Side-chain substitutions in a nanobody against a GIY-YIG domain-containing protein

The target, a GIY-YIG domain-containing protein from Pseudomonadota: MLNSFQHPPRQQRRPHGSFVKGVTMPKQPCVYILASQPMGTLYIGVTAHLLERIYQHRRGEIPGFTQLHKVHRLVRYEFFATMHEAIAREKQLKRWHRQWKINLIESDNPHWTDLAVALGLEPLASRAPHGGS

The starting nanobody, numbered sequentially rather than by an antibody scheme: EVQLQASGGGFVQPGGSLRLSCAASGSTFSTYLMGWFRQAPGKEREFVSAIFPSIDGYSYYADSVKGRFTISRDNSKNTVYLQMNSLRAEDTATYYCAPFRPLLAVPSYKYWGQGTQVTVSS

Predicted complex (target, then binder):
Amino acid sequence: MLNSFQHPPRQQRRPHGSFVKGVTMPKQPCVYILASQPMGTLYIGVTAHLLERIYQHRRGEIPGFTQLHKVHRLVRYEFFATMHEAIAREKQLKRWHRQWKINLIESDNPHWTDLAVALGLEPLASRAPHGGS
Amino acid sequence: EVQLQASGGGFVQPGGSLRLSCAASGSTFSTYLMGWFRQAPGKEREFVSAIFPSIDGYSYYADSVKGRFTISRDNSKNTVYLQMNSLRAEDTATYYCAPFRPLLAVPSYKYWGQGTQVTVSS
């Protein structure tokens, strides 16, 4: 389905639902968890377009909590057949105790690896005072 | 360093089937979003299919192959497969596997390799 950019990141903005020229991604109902660092601040979101949404977060293009607190590391994602199911899962996870969320993340990602890199996004910039990729 | 070896191509009649394999050597790629691409002579390389890294991961298909091709992966073997059914003449191309990087638009992946030729003709 999807492949190359219509506009490379050096142009700094791609607000479209399609991120590869000539290829349109179908909706992918998905719940995702971002972290500022291993064991750090967590954010739970839902989207129909995971890769584009994570790209937007990492560029600071989504105002709010993740931009303010630099919560950009993708540590988990779960696909669903419908947005209704994804939204229900998002609400469920938001009600969980922090330790339950951590246990969930570590069950499949014990080292809190930034999953976005393996999905084709650039690593987060190396930072001297904090963990990152 | 990382080498990707696509194999399984061949000659087949229209309506036939082939199964392509892509094995990585030298490192694990079980965590990567992997893709199949193809290039016919005189045409640009085009996207065929991609699969998310989990064993039950989500998969994507170009409209031209949806319903006929199935991508899968076996992380224990560091291998991605493309099952191609109901083959048509327009599927004739060299097929390549690579990490799929949709947001970076890197046209010259270092990992393209030689690919495997699929020829569909009557």
């Amino acid at each position: 389905m999807l492949n190359s950019f219509q506009h490379p990141p050096r142009q700094q903005r791609r607000p479209h639902g399609s991120f590869v020229k000539g290829v349109t991604m179908p909706k992918q109902p998905c719940v995702y968890i971002l972290a500022s660092q291993p064991m750090g601040t967590l954010y739970i979101g839902v989207t129909a377009h995971l890769l584009e949404r994570i790209y937007q977060h990492r560029r600071g293009e989504i105002p709010g909590f993740t931009q303010l607190h630099k919560v950009h590391r993708l540590v988990r994602y779960e696909f669903f057949a419908t947005m209704h199911e994804a939204i229900a899962r998002e609400k469920q996870l938001k009600r969980w105790h922090r330790q339950w969320k951590i246990n969930l993340i570590e069950s499949d990602n014990p080292h809190w690896t930034d999953l976005a890199v393996a999905l084709g996004l650039e690593p987060l910039a190396s930072r001297a005072p904090h963990g990152g990729s | 360093e990382v080498q990707l070896q696509a194999s399984g191509g061949g000659f087949v009649q229209p309506g036939g089937s082939l199964r392509l394999s892509c094995a990585a050597s030298g490192s694990t790629f079980s965590t990567y979003l992997m893709g199949w691409f193809r290039q016919a002579p005189g045409k640009e390389r085009e996207f065929v299919s991609a699969i998310f890294p989990s064993i039950d991961g989500y998969s994507y298909y170009a409209d031209s192959v949806k319903g006929r091709f199935t991508i899968s992966r076996d992380n224990s073997k560091n291998t991605v497969y493309l099952q191609m059914n109901s083959l048509r003449a327009e599927d004739t191309a060299t097929y390549y596997c690579a990490p799929f990087r949709p947001l970076l638009a890197v046209p010259s992946y270092k990992y393209w390799g030689q690919g495997t030729q699929v020829t569909v003709s009557s």

Every structure here is computed rather than measured, so read each effect on binding as a prediction.

1. The first design makes F52M in the binder's CDR2, where Phe52 rests against the target's Tyr77, Phe79 and Leu119. The predicted verdict is that this destabilizes binding, and the starting nanobody remains the running best. The variant cannot be placed reliably on the target. Methionine is hydrophobic but flexible, and probably replaces a flat ring poorly among these aromatic neighbors.

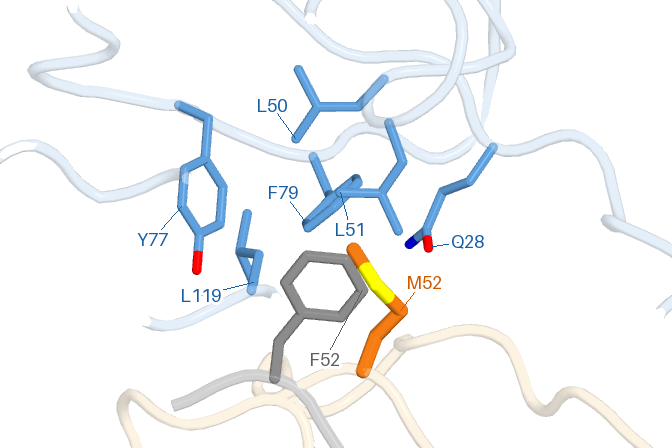
F52M near target Tyr77, Phe79 and Leu119, with the old side chain gray, the new one orange and target residues blue. Here and below, any dashes link polar atoms that lie close in one sampled model; a bond that most other predictions lack is treated as absent in the text.

2. Y32W changes a CDR1 tyrosine that lies against target Ala118. Predicted engagement with the target remains about steady, and the substitution is not kept. Tryptophan only grazes Ala118, the binder shifts, and a hydrogen bond to target Gln28 passes from binder Tyr60 to Tyr58. The larger ring seems to find nothing extra to hold.

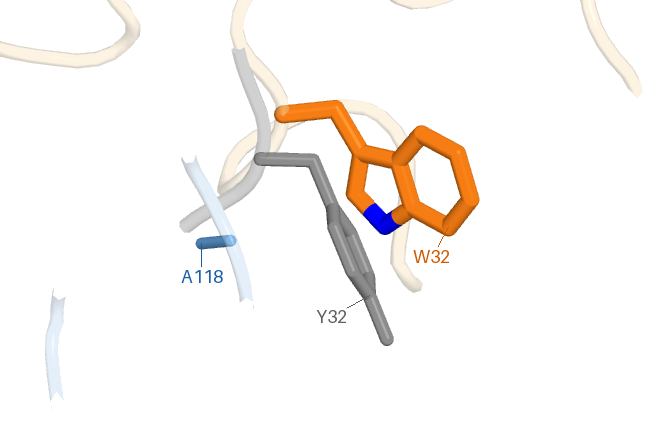
Y32W beside target Ala118.

3. Y32H/F52I/Y58W/F100Q changes binder residues in all three CDRs. On the target, Tyr32 meets Ala118, Phe52 meets Tyr77, Phe79 and Leu119, Tyr58 meets Gln28 and Phe79, and Phe100 brushes Leu119. Given these substitutions, the binder is predicted to bind worse, so they are dropped. No dependable binding arrangement emerges. Losing the Phe52 ring again may contribute, but simultaneous changes prevent assigning blame.

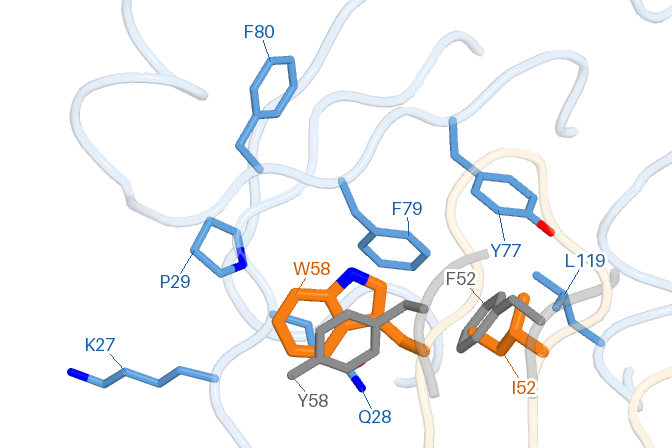
F52I and Y58W near target Gln28, Tyr77, Phe79 and Leu119.

4. P53R replaces a CDR2 proline that sits against target Leu119. In silico, affinity declines relative to the running best, which stays unchanged. The variant's position on the target is uncertain. Arginine plausibly brings a long, charged chain to a hydrophobic contact while removing proline's restraint on the loop.

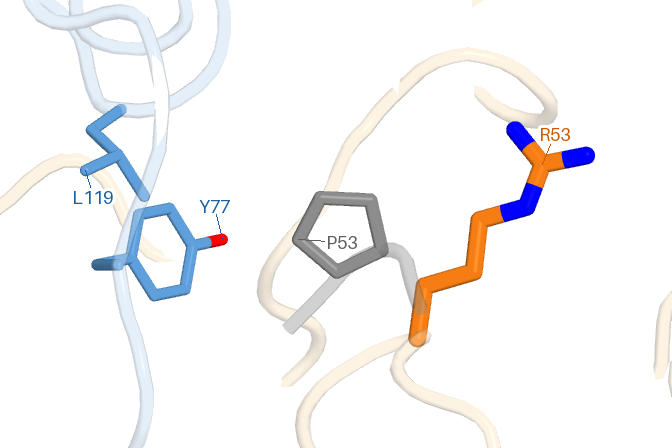
P53R near target Tyr77 and Leu119.

5. L103F alters a CDR3 leucine touching the target's Phe19, Tyr55 and Leu121. Under this substitution, the predicted interface becomes much stronger, making this design the running best. Phenylalanine reaches target Gly17, Ser18, Phe19, Leu51, Glu52 and Tyr55, apparently bridging a loop and a helix with its broad ring. The binder also repositions: its Leu33 meets target Leu51, its Phe47 meets Val20, and its Tyr58 hydrogen-bonds to the Phe80 backbone. One side chain can thus affect contacts well beyond its own.

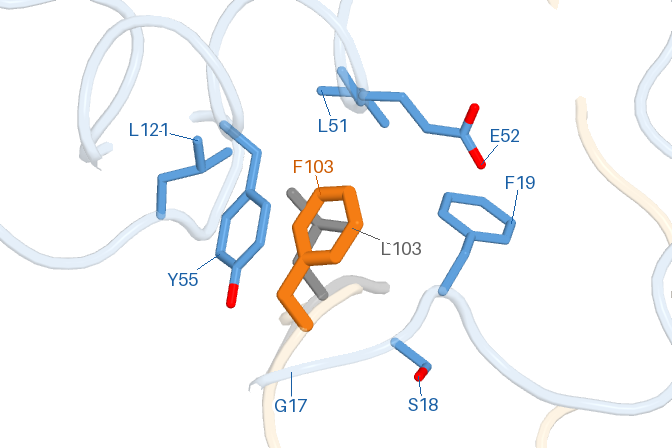
L103F among target Gly17, Ser18, Phe19, Leu51, Glu52 and Tyr55.

6. F103V replaces that ring, which spans target Gly17 to Phe19 and the helix bearing Leu51, Glu52 and Tyr55. The model expects greatly diminished binding, so Phe103 stays. Valine only skims target Ser18 and Phe19. Binder Tyr60 also loses target Phe19 and Leu51, and binder Asp63 loses Gly22. Valine appears too short to bridge the site, however hydrophobic it is.

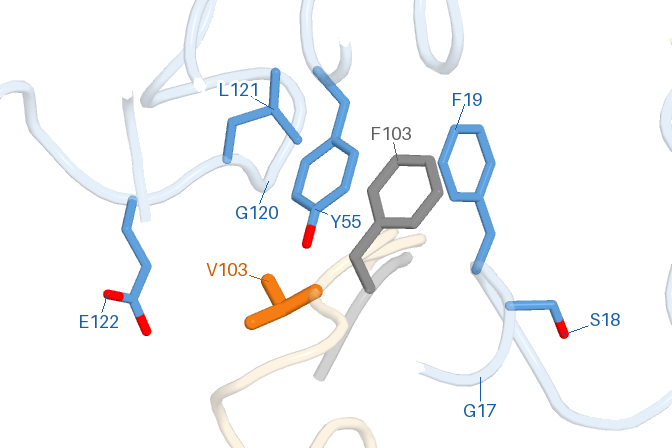
F103V near target Gly17, Ser18, Phe19 and Tyr55.

7. P102I changes the neighboring CDR3 proline, which contacts target Phe19, Leu51 and Gly120 and forms a backbone-to-backbone hydrogen bond with Val20. The prediction is strongly destabilizing for binding, and proline is retained. Of those partners, isoleucine keeps only Phe19. As the binder shifts, its Phe100 reaches target Met25, but its Phe47, Tyr58 and Tyr60 each lose an interaction. Proline probably holds CDR3 in a shape that suits this surface.

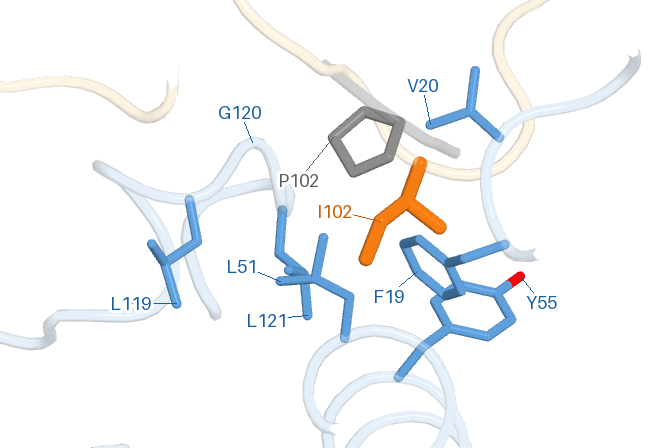
P102I near target Phe19, Val20, Leu51 and Gly120.

8. In T31Y/Y32L/F52L/F103N, the original Thr31 and Tyr32 adjoin target Ala118, the threonine only lightly. Binder Phe52 touches target Leu51, Phe79 and Leu119, while Phe103 occupies its site between Phe19 and Tyr55. Predicted engagement fades sharply, and none of these substitutions carries forward. Modeling finds no convincing placement. Removing both phenylalanines is a plausible cause, although their effects cannot be separated from the CDR1 changes.

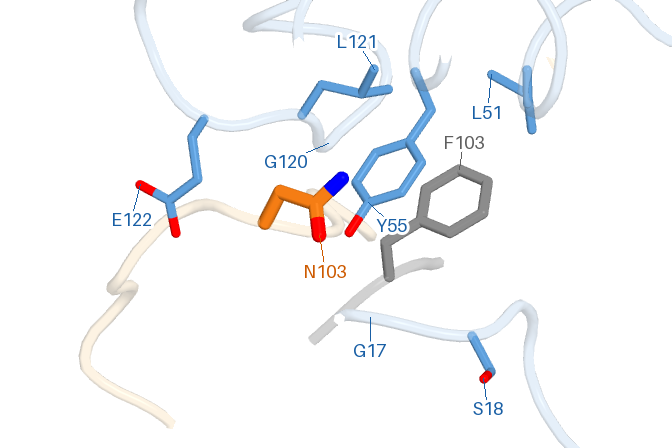
F103N, with the variant overlaid on the earlier design's pose, near target Gly17, Ser18, Leu51 and Tyr55.

9. D56W/Y58E/P102F/F103W alters CDR2 and CDR3. Binder Asp56 grazes target Phe79, and Tyr58 contacts Gln28, Phe79 and the Phe80 backbone; Pro102 and Phe103 flank target Phe19 and Leu51. With these changes the binder is expected to bind far worse, and the running best stands. In a shifted complex, Trp56 reaches target Tyr77 and Leu115, and Glu58 keeps only Phe79. Phe102 just brushes target Phe19 and Leu51, while Trp103 is left skimming Gly120 and Leu121. Adjacent bulky rings may fit poorly here, though no substitution is isolated.

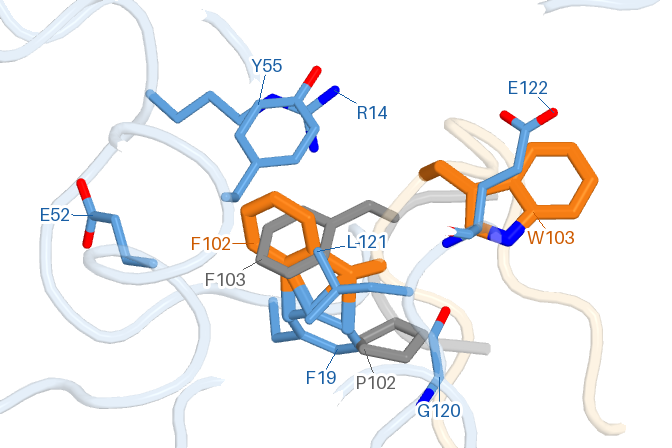
F103W and P102F near target Phe19, Tyr55, Gly120 and Leu121.

10. F100L replaces a CDR3 ring that now lies against target Phe19 and Val20. Computed affinity falls below that of the running best, so Phe100 is kept. Leucine retains Phe19 but not Val20. Binder Ser54 gains target Tyr77 and Tyr58 trades its Phe80 hydrogen bond for one to Gln28, while binder Phe47 and Tyr60 lose Val20 and Phe19, respectively. The ring seems to help seat this target loop against the nanobody framework.

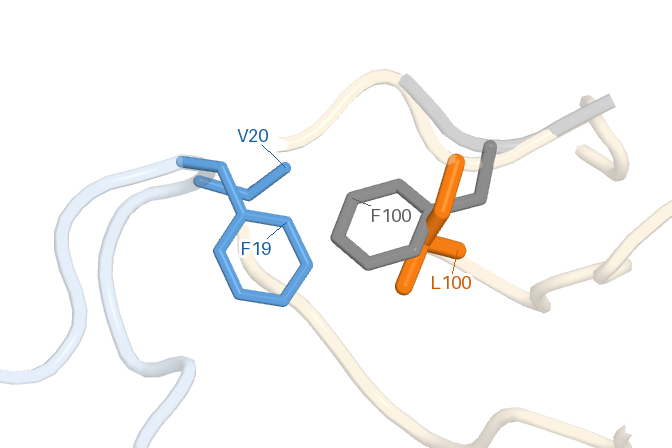
F100L beside target Phe19 and Val20.

11. Y58H/R101T/P102F/F103G changes Tyr58, beside target Gln28 and Phe79; Arg101, hydrogen-bonded to the target's Gly120 backbone; and Pro102 and Phe103, around target Phe19 and Leu51. Under this combination the modeled interface becomes weaker, and it is set aside. The binder shifts, His58 keeps only target Phe79, and Thr101 and Gly103 make glancing contact. Phe102, however, meets target Phe19, Leu51, Glu52, Tyr55 and Leu121, with a backbone hydrogen bond to Gly120. Its ring may partly stand in for Phe103, which could explain a milder decline than with F103V.

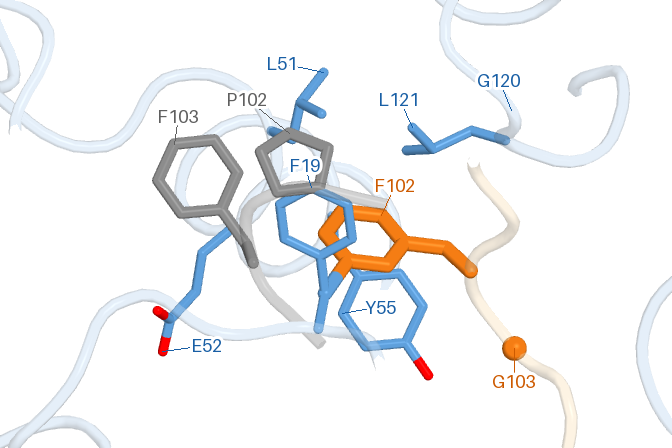
P102F and F103G, with the old binder overlaid on the new pose, near target Phe19, Leu51, Glu52 and Tyr55.

12. L104R replaces a CDR3 leucine lying against target Glu122. The model expects improved binding, and this becomes the running best. Arginine forms a salt bridge with Glu122, although binder Phe103 loses touch with target Gly17. The likely benefit is charge complementarity, since leucine offers nothing to a negatively charged carboxylate.

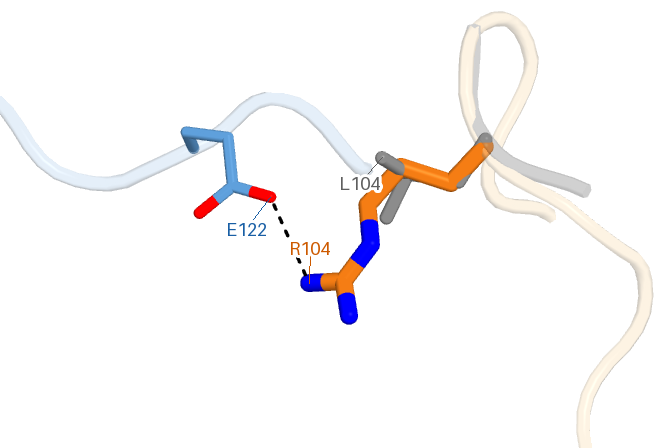
L104R beside target Glu122.

13. F52I, now on its own, replaces a ring contacting target Leu50, Leu51, Tyr77, Phe79 and Leu119. The computed verdict is destabilizing for binding, so Phe52 remains. Isoleucine keeps the target's aromatic residues but loses the leucines, and binder Leu33 loses target Leu51 too. Together with F52M, this suggests that the patch needs a ring's breadth as well as hydrophobicity.

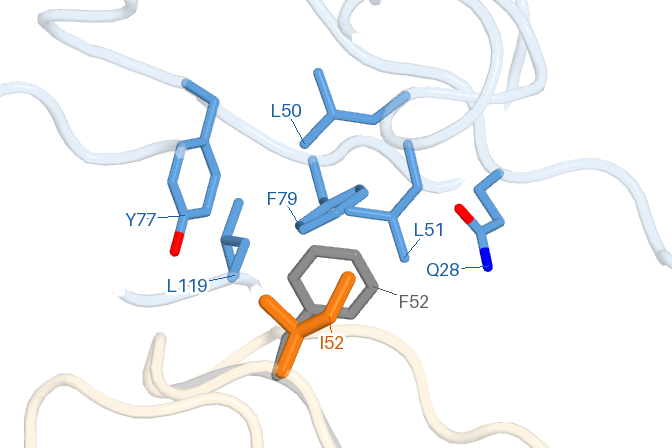
F52I among target Leu50, Leu51, Tyr77, Phe79 and Leu119.

14. Y58V shortens a CDR2 residue that touches target Gln28 and Phe79 and hydrogen-bonds to the Phe80 backbone. Predicted engagement intensifies, giving a new running best. Valine keeps Gln28 and Phe79 but cannot make the hydrogen bond. The contacts do not explain the gain, though they suggest that this bond is dispensable.

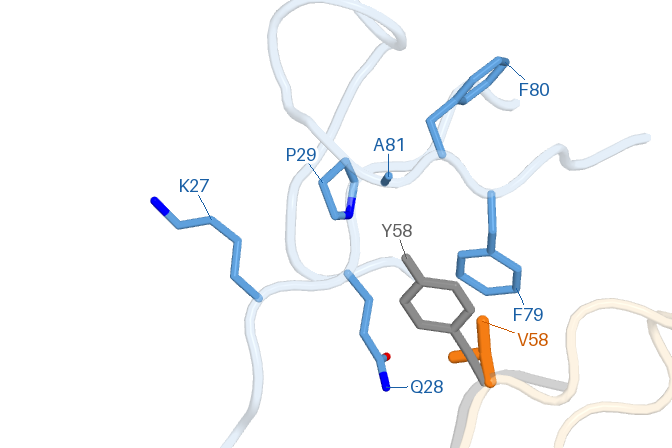
Y58V near target Gln28, Phe79 and Phe80.

15. T31R/S54G/D56S/P107T changes mostly peripheral binder residues. Thr31 brushes target Ala118 and Leu119, Ser54 brushes Tyr77 and Phe79, Asp56 rests on Phe79, and Pro107 has no consistent partner. Given this set, the binder is predicted to bind better, and all four substitutions join the running best. Arg31 grazes target Ala118, Ser56 keeps Phe79, and Gly54 and Thr107 make no lasting contact. Binder Pro102 recovers its backbone hydrogen bond with target Val20, while Arg104 lies less snugly against Glu122 but keeps the salt bridge. Subtle loop adjustments may be responsible, but no single substitution can be credited.

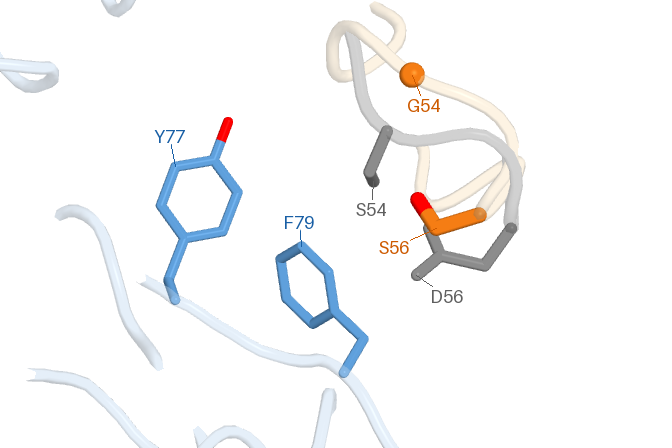
D56S and S54G near target Tyr77 and Phe79.

16. R31H changes the CDR1 arginine that lightly touches target Ala118. In silico, affinity is about on par with the running best, so Arg31 stays. Histidine makes the same marginal contact, suggesting that this edge position matters little.

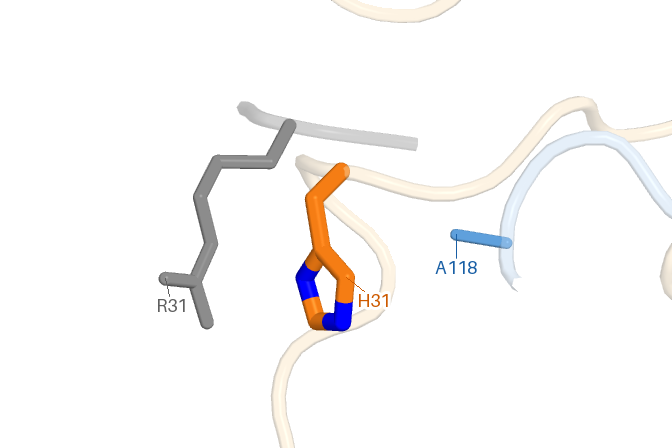
R31H beside target Ala118.

The best design overall is design 15, which carries T31R/S54G/D56S/Y58V/L103F/L104R/P107T. It is predicted to bind far better than the starting nanobody, and its interface is modeled with confidence.

Its sequence: EVQLQASGGGFVQPGGSLRLSCAASGSTFSRYLMGWFRQAPGKEREFVSAIFPGISGVSYYADSVKGRFTISRDNSKNTVYLQMNSLRAEDTATYYCAPFRPFRAVTSYKYWGQGTQVTVSS

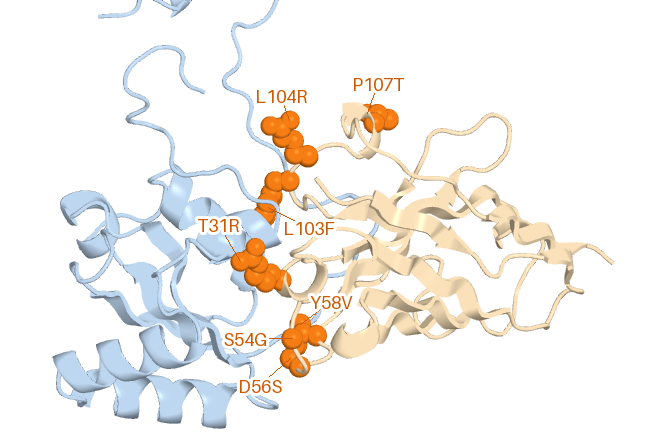
The whole final complex, with the target pale blue, the binder pale orange and side chains that differ from the start shown as orange spheres.

For this target, the predictions favor phenylalanine at binder position 103, between target Phe19 and the Leu51–Tyr55 helix, and at position 52, against target Leu50, Leu51, Tyr77, Phe79 and Leu119. They also favor Phe100 and Pro102 along target Phe19 and Val20, Pro53 against Leu119, and a positive arginine at 104 facing Glu122. Compact valine suffices at binder position 58, while 31 and 32 tolerate the single substitutions tried. Binder Leu33 and the framework's Phe47, Tyr60 and Asp63 supply further contacts, though their side-chain preferences are untested. The predictions argue against replacing the phenylalanines at 52, 100 and 103 with nonaromatic residues, exchanging the prolines at 53 and 102 for larger side chains, or assuming that more bulk means a better fit.